A nanobody against a bacterial CENP-V/GFA domain

A cysteine, set in a short loop between a leucine and a pair of glycines, marked the site that this nanobody faced on its target, a bacterial CENP-V/GFA domain-containing protein. Lysines lay around it on neighboring strands and loops. All structures and binding changes here were computed, with a model judging predicted interfaces, and none was measured.

Target sequence: MKNLSLKASCLCGGIKFKTEGNHRDVQNCHCSQCMKTHGHYAAYTKIEEQNIKFIKKTTLKWFKSSKRAKRGFCNKCGASVFFKVFNTKEICIAAGMFNKPIKLKTSMNIFTEDKLDYYKIEQDIPKFKRYPKKAK

Starting nanobody: QVQLVESGGGLVQPGGSLRLSCVASGFTLSGYVINWFRQAPGKEREFVAGVSLLVNVTYYADSVKGRFTVSRDDAKNTVYLQMNSLKPEDTGVYYCKRENVFTFDELWGQGTQVTVSS

Residues were numbered sequentially along each chain, without an antibody numbering scheme. At the start, the nanobody's CDR2 covered the target loop around L11 and C12, while its CDR3 lay against the target strands carrying K7, S9 and K16. Its N35, in CDR1, and framework F47 both met target K56. Each mutant carried one edit to the nanobody and was compared with the parent, the best design up to that point.

V57P, in CDR2, was computed to be strongly unfavorable. The valine had packed against target C12 and K76, and with proline the model could not place the nanobody reliably. Proline restricts the backbone and lacks an amide hydrogen, so it may have distorted the stretch that also carries binder T58 and Y59.

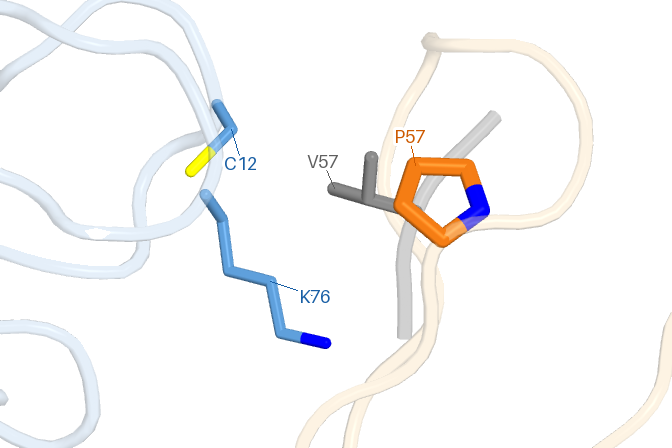
V57P laid onto the parent's pose near target C12 and K76, with the old side chain in gray, the new one in orange and target residues in blue. These views use one predicted model apiece and draw its polar contacts as dashes; the text follows the consensus of the predictions, so the two can differ.

With F102Y, in CDR3, the modelled interface deteriorated. The phenylalanine had rested on target L11, whereas the tyrosine lost that packing and made a backbone hydrogen bond to target N99. The added hydroxyl probably made the ring a poorer partner for a nonpolar leucine.

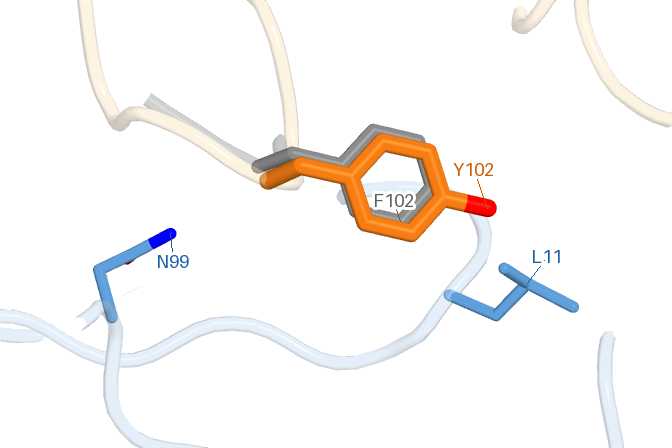
F102Y with target L11 and N99.

F104V, also in CDR3, came out far behind in the prediction. The ring had spread across target K7, A8, K16 and N99, and the valine mutant had no dependable binding pose. Valine branches right beside the backbone, which may have suited this loop poorly, though there were no new contacts to test that idea against.

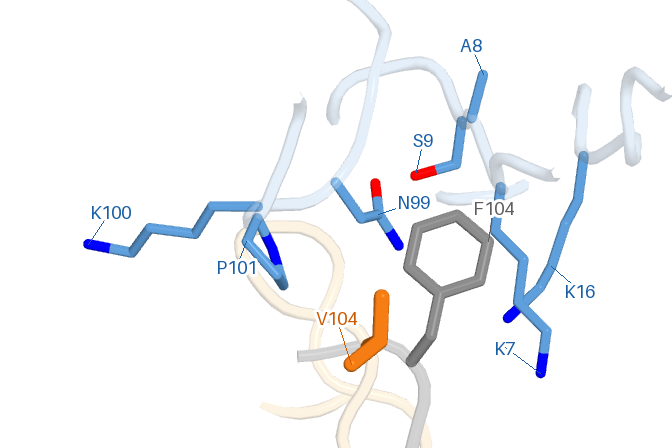
F104V with target K7, A8, S9, K16 and N99 among the residues drawn.

The CDR3 mutant E99Y was expected to be a much weaker binder. The glutamate had packed on target K16 and formed salt bridges with both K16 and K56. With tyrosine, no convincing complex emerged. A bulky neutral ring presumably could not replace a negative charge between two lysines.

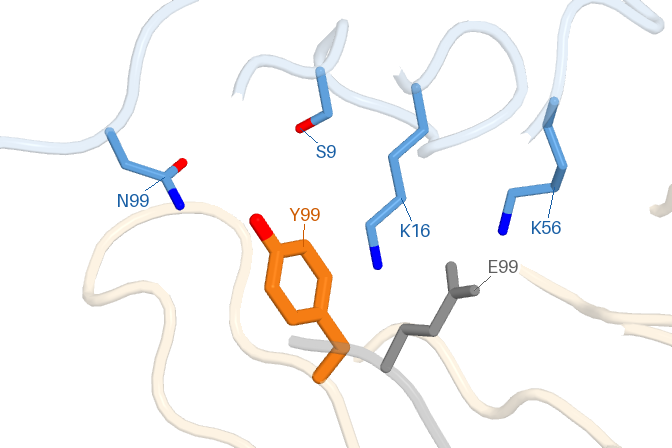
E99Y with target S9, K16, K56 and N99.

Y59H, in CDR2, made the modelled interface deteriorate sharply. The tyrosine had hydrogen bonded to the backbone of target C12 and to K56, while packing on C12, G14, T58 and T59 of the target. Histidine left the pose uncertain. Although aromatic and able to hydrogen bond, it was probably too short to cover the same surface and reach the same partners.

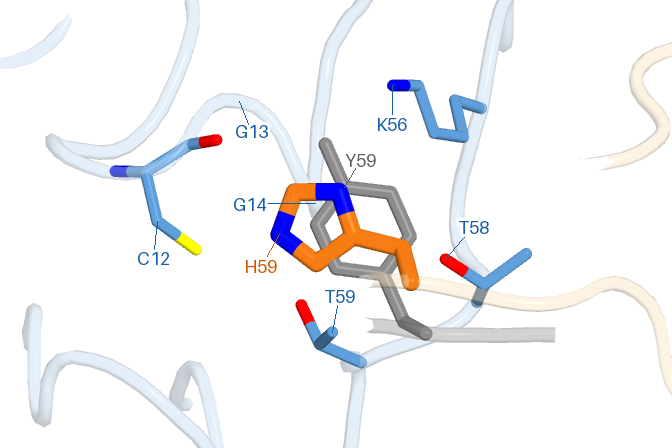
Y59H with target C12, G13, G14, K56, T58 and T59.

E99D was computed to be highly unfavorable. Aspartate kept the charge that had paired with target K16 and K56, yet the model found no trustworthy arrangement of the complex. Together with the tyrosine result, this suggested that the position needed both a carboxylate and the reach of glutamate, which is one methylene longer.

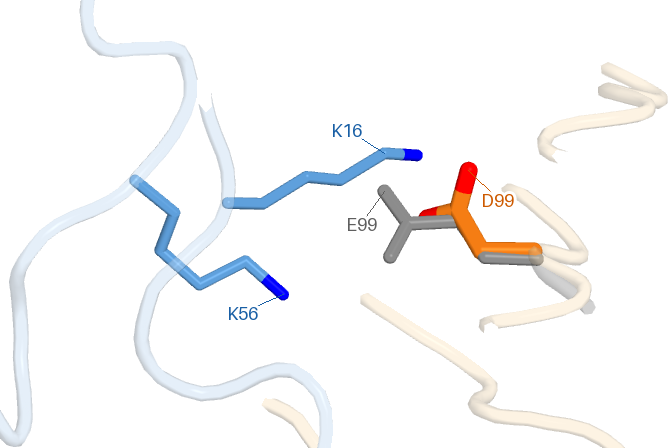
E99D with target K16 and K56.

Y59K fell far behind the parent in the prediction. In place of the tyrosine's packing and hydrogen bonds around target C12, there was again no settled pose. Lysine has length but no flat ring to lay against the glycine-containing loop, and its positive charge may have been repelled by target K56. The parent was still the starting design.

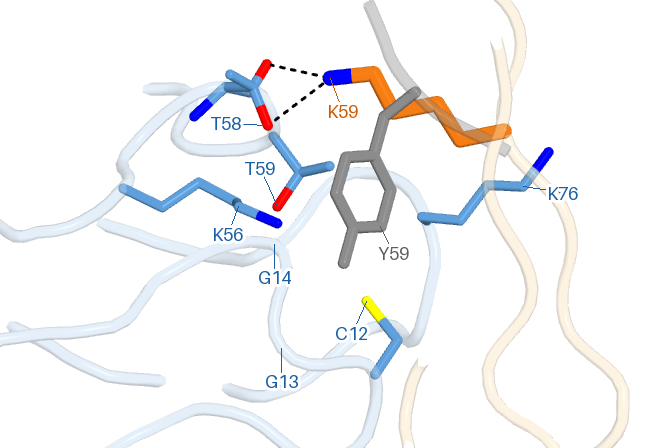
Y59K with target C12, G13, G14, K56, T58, T59 and K76.

F104G came out ahead in the prediction. The ring's packing on target K7, A8, K16 and N99 gave way to a backbone hydrogen bond with K7, and binder V101 gained a backbone hydrogen bond to target N99. Binder K97 no longer sat close to the like charge of target K16, but the E99 salt bridge to K16 and the Y59 hydrogen bond to K56 were lost as well. Glycine may have let CDR3 settle in a way that branched valine could not, although this mixed exchange of contacts did not fully explain the gain. The mutant became the parent.

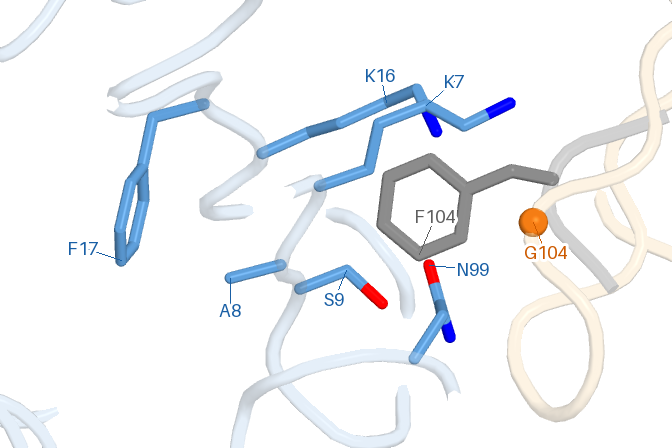
F104G with target K7, A8, S9, K16, F17 and N99.

For E106W, in CDR3, the modelled interface deteriorated badly. The glutamate's salt bridge with target K16 disappeared, and the tryptophan only grazed target K7. Binder E99 regained its bridge to K16, but binder K97 was again close to that lysine, and the backbone hydrogen bonds from V101 and F102 to target N99 were gone. Losing an acid in such positive surroundings was the likely cost.

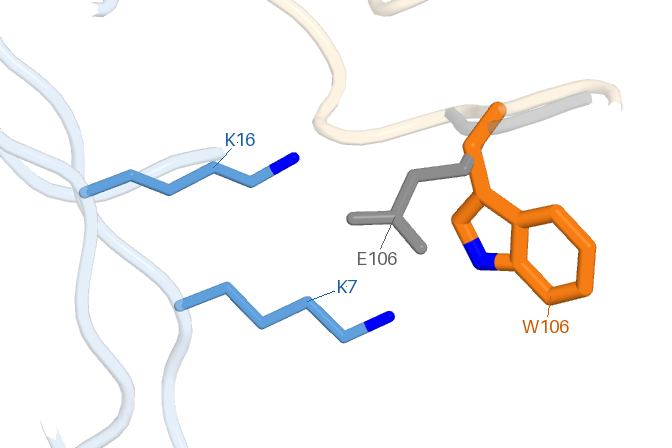
E106W with target K7 and K16.

G104Q was expected to be a far weaker binder than its parent. Instead of glycine's backbone bond to target K7, glutamine packed on K7 and N99 and hydrogen bonded to the N99 backbone. The neighboring binder residues changed partners: V101 and F102 lost their backbone bonds to N99 and bonded to target S9 and K100 respectively, while T103 took up N99. The new contacts apparently did not make up for this shift in CDR3.

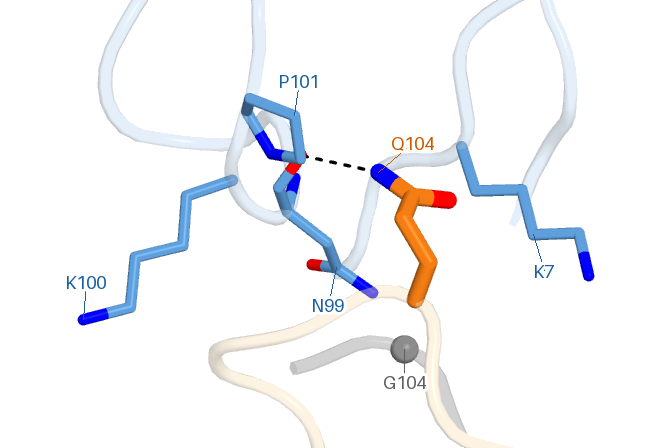
G104Q with target K7, N99, K100 and P101.

K97L, at the base of CDR3, was computed to be favorable. The lysine had only brushed target K16 and I55, and the leucine made just a marginal contact with K16. The gains lay elsewhere, as binder Y59 recovered its hydrogen bond to target K56 and E99 its salt bridge to K16. Removing a positive charge from beside a lysine-rich surface plausibly helped those pairings form. This edit was carried forward along with F104G.

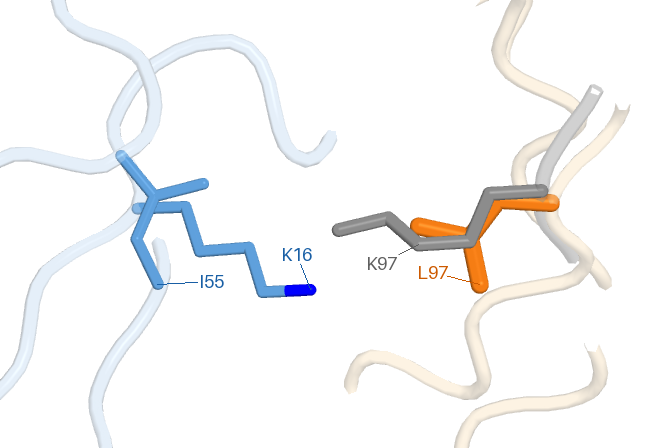
K97L with target K16 and I55.

G104Q, now made in the parent containing L97, came out behind in the prediction. Glycine had made only faint contact with target K7 and N99 in this background. Glutamine packed on K7, A8 and N99 and hydrogen bonded to target S9 and K16, so the contacts alone did not account for the loss. Confining a flexible polar side chain and stripping away its water may have cost more than those bonds returned.

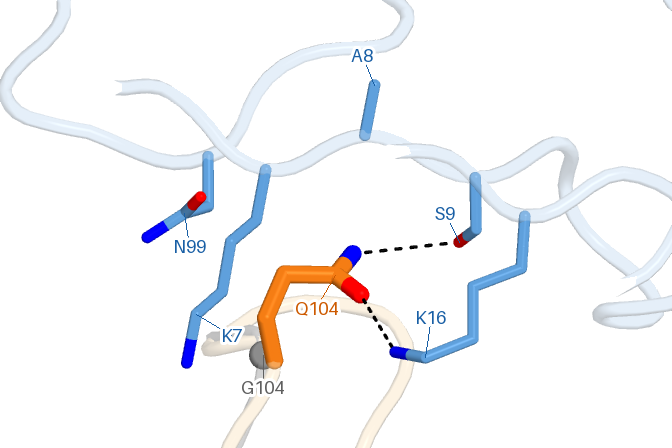
G104Q in the L97 background, with target K7, A8, S9, K16 and N99.

L97T left the modelled interface essentially unchanged. Leucine had scarcely reached target K16, and threonine had no consistent contact with the target. That two such different neutral residues fared alike suggested that the earlier gain came from removing the lysine, rather than from leucine packing. The parent kept L97.

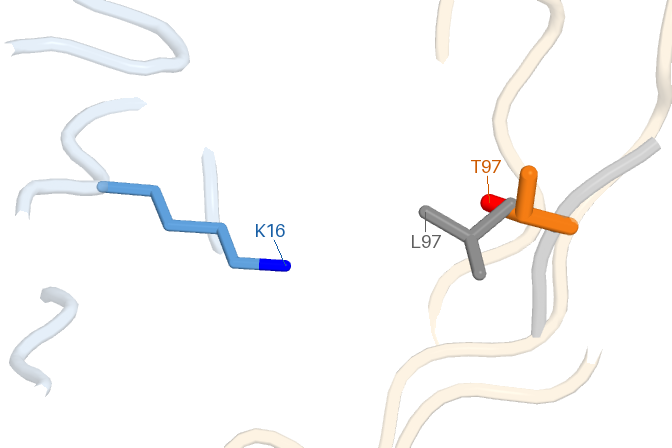
L97T with target K16.

The CDR2 mutant V57L was expected to be a weaker binder. In this parent the valine packed on target C12, and leucine kept that contact while also reaching target K76. The extra contact did not explain the decline. With proline also disfavored, the position seemed to prefer valine's compact shape and ordinary backbone.

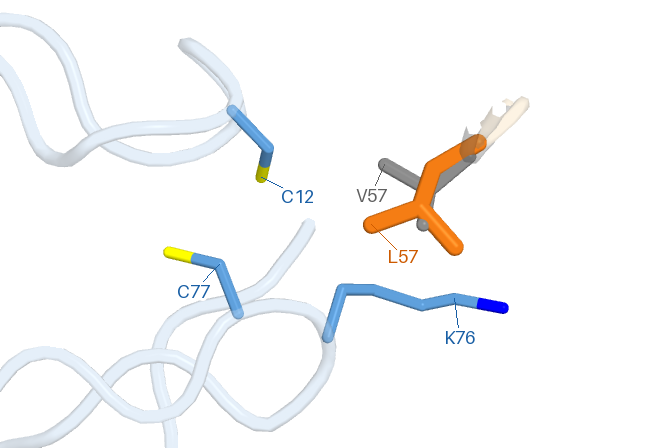
V57L with target C12, K76 and C77.

G104F came out about level with the parent in the prediction. The restored ring packed on target K7, A8, S9 and N99, where glycine had been almost out of contact, but brought no clear advantage. Glycine's earlier lead over phenylalanine therefore seemed to depend on the background, and may partly have reflected relief of the repulsion between binder K97 and target K16. The parent kept G104.

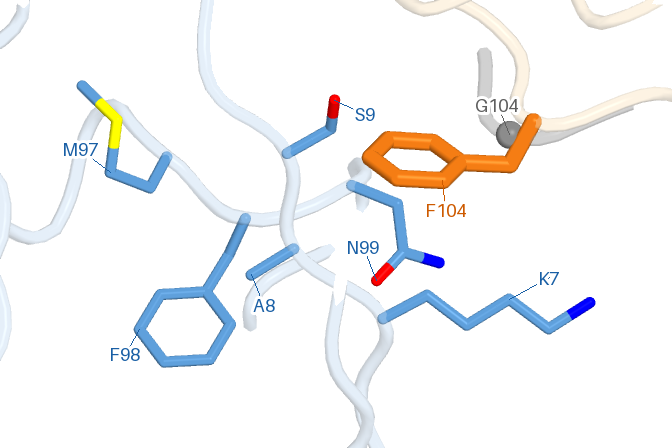
G104F with target K7, A8, S9, M97, F98 and N99.

The best design overall carried F104G and K97L. It came out far ahead of the starting nanobody in the prediction, and its interface was modelled with confidence.

Final nanobody: QVQLVESGGGLVQPGGSLRLSCVASGFTLSGYVINWFRQAPGKEREFVAGVSLLVNVTYYADSVKGRFTVSRDDAKNTVYLQMNSLKPEDTGVYYCLRENVFTGDELWGQGTQVTVSS

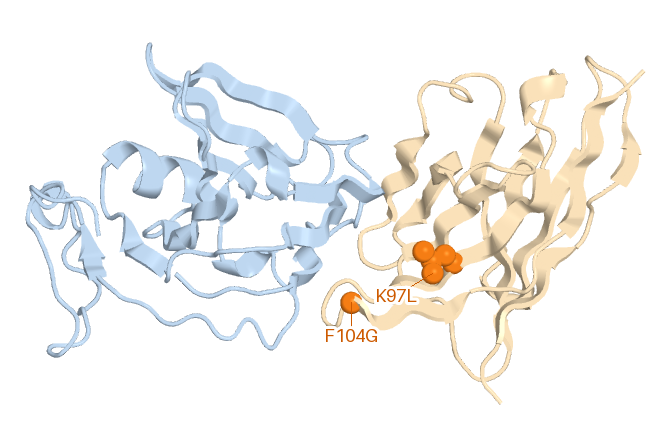
The whole final complex, with the target in pale blue, the nanobody in pale orange and the changes at positions 97 and 104 as orange spheres.

Against this target, the predictions favored a close fit around the cysteine loop and acids facing the lysines. Binder Y59 was central, packing on target C12, G13, G14 and T59 and hydrogen bonding to the loop backbone and K56, and neither histidine nor lysine could stand in for it. Compact V57 suited target C12, and the nonpolar ring of F102 suited target L11. Binder E99 needed glutamate's charge and apparently its length to span target K16 and K56, with E106 supplying another acid for K16. Binder N35, F37, F47, S52, L54, V55 and T58 completed the interface but were not varied.

The predictions also favored a neutral residue at binder position 97, either leucine or threonine, and with leucine there, position 104 accepted glycine or phenylalanine. They argued against positive charge near target K16 and K56, removing or shortening the glutamates, proline or leucine at 57, tyrosine at 102, and valine or glutamine at 104.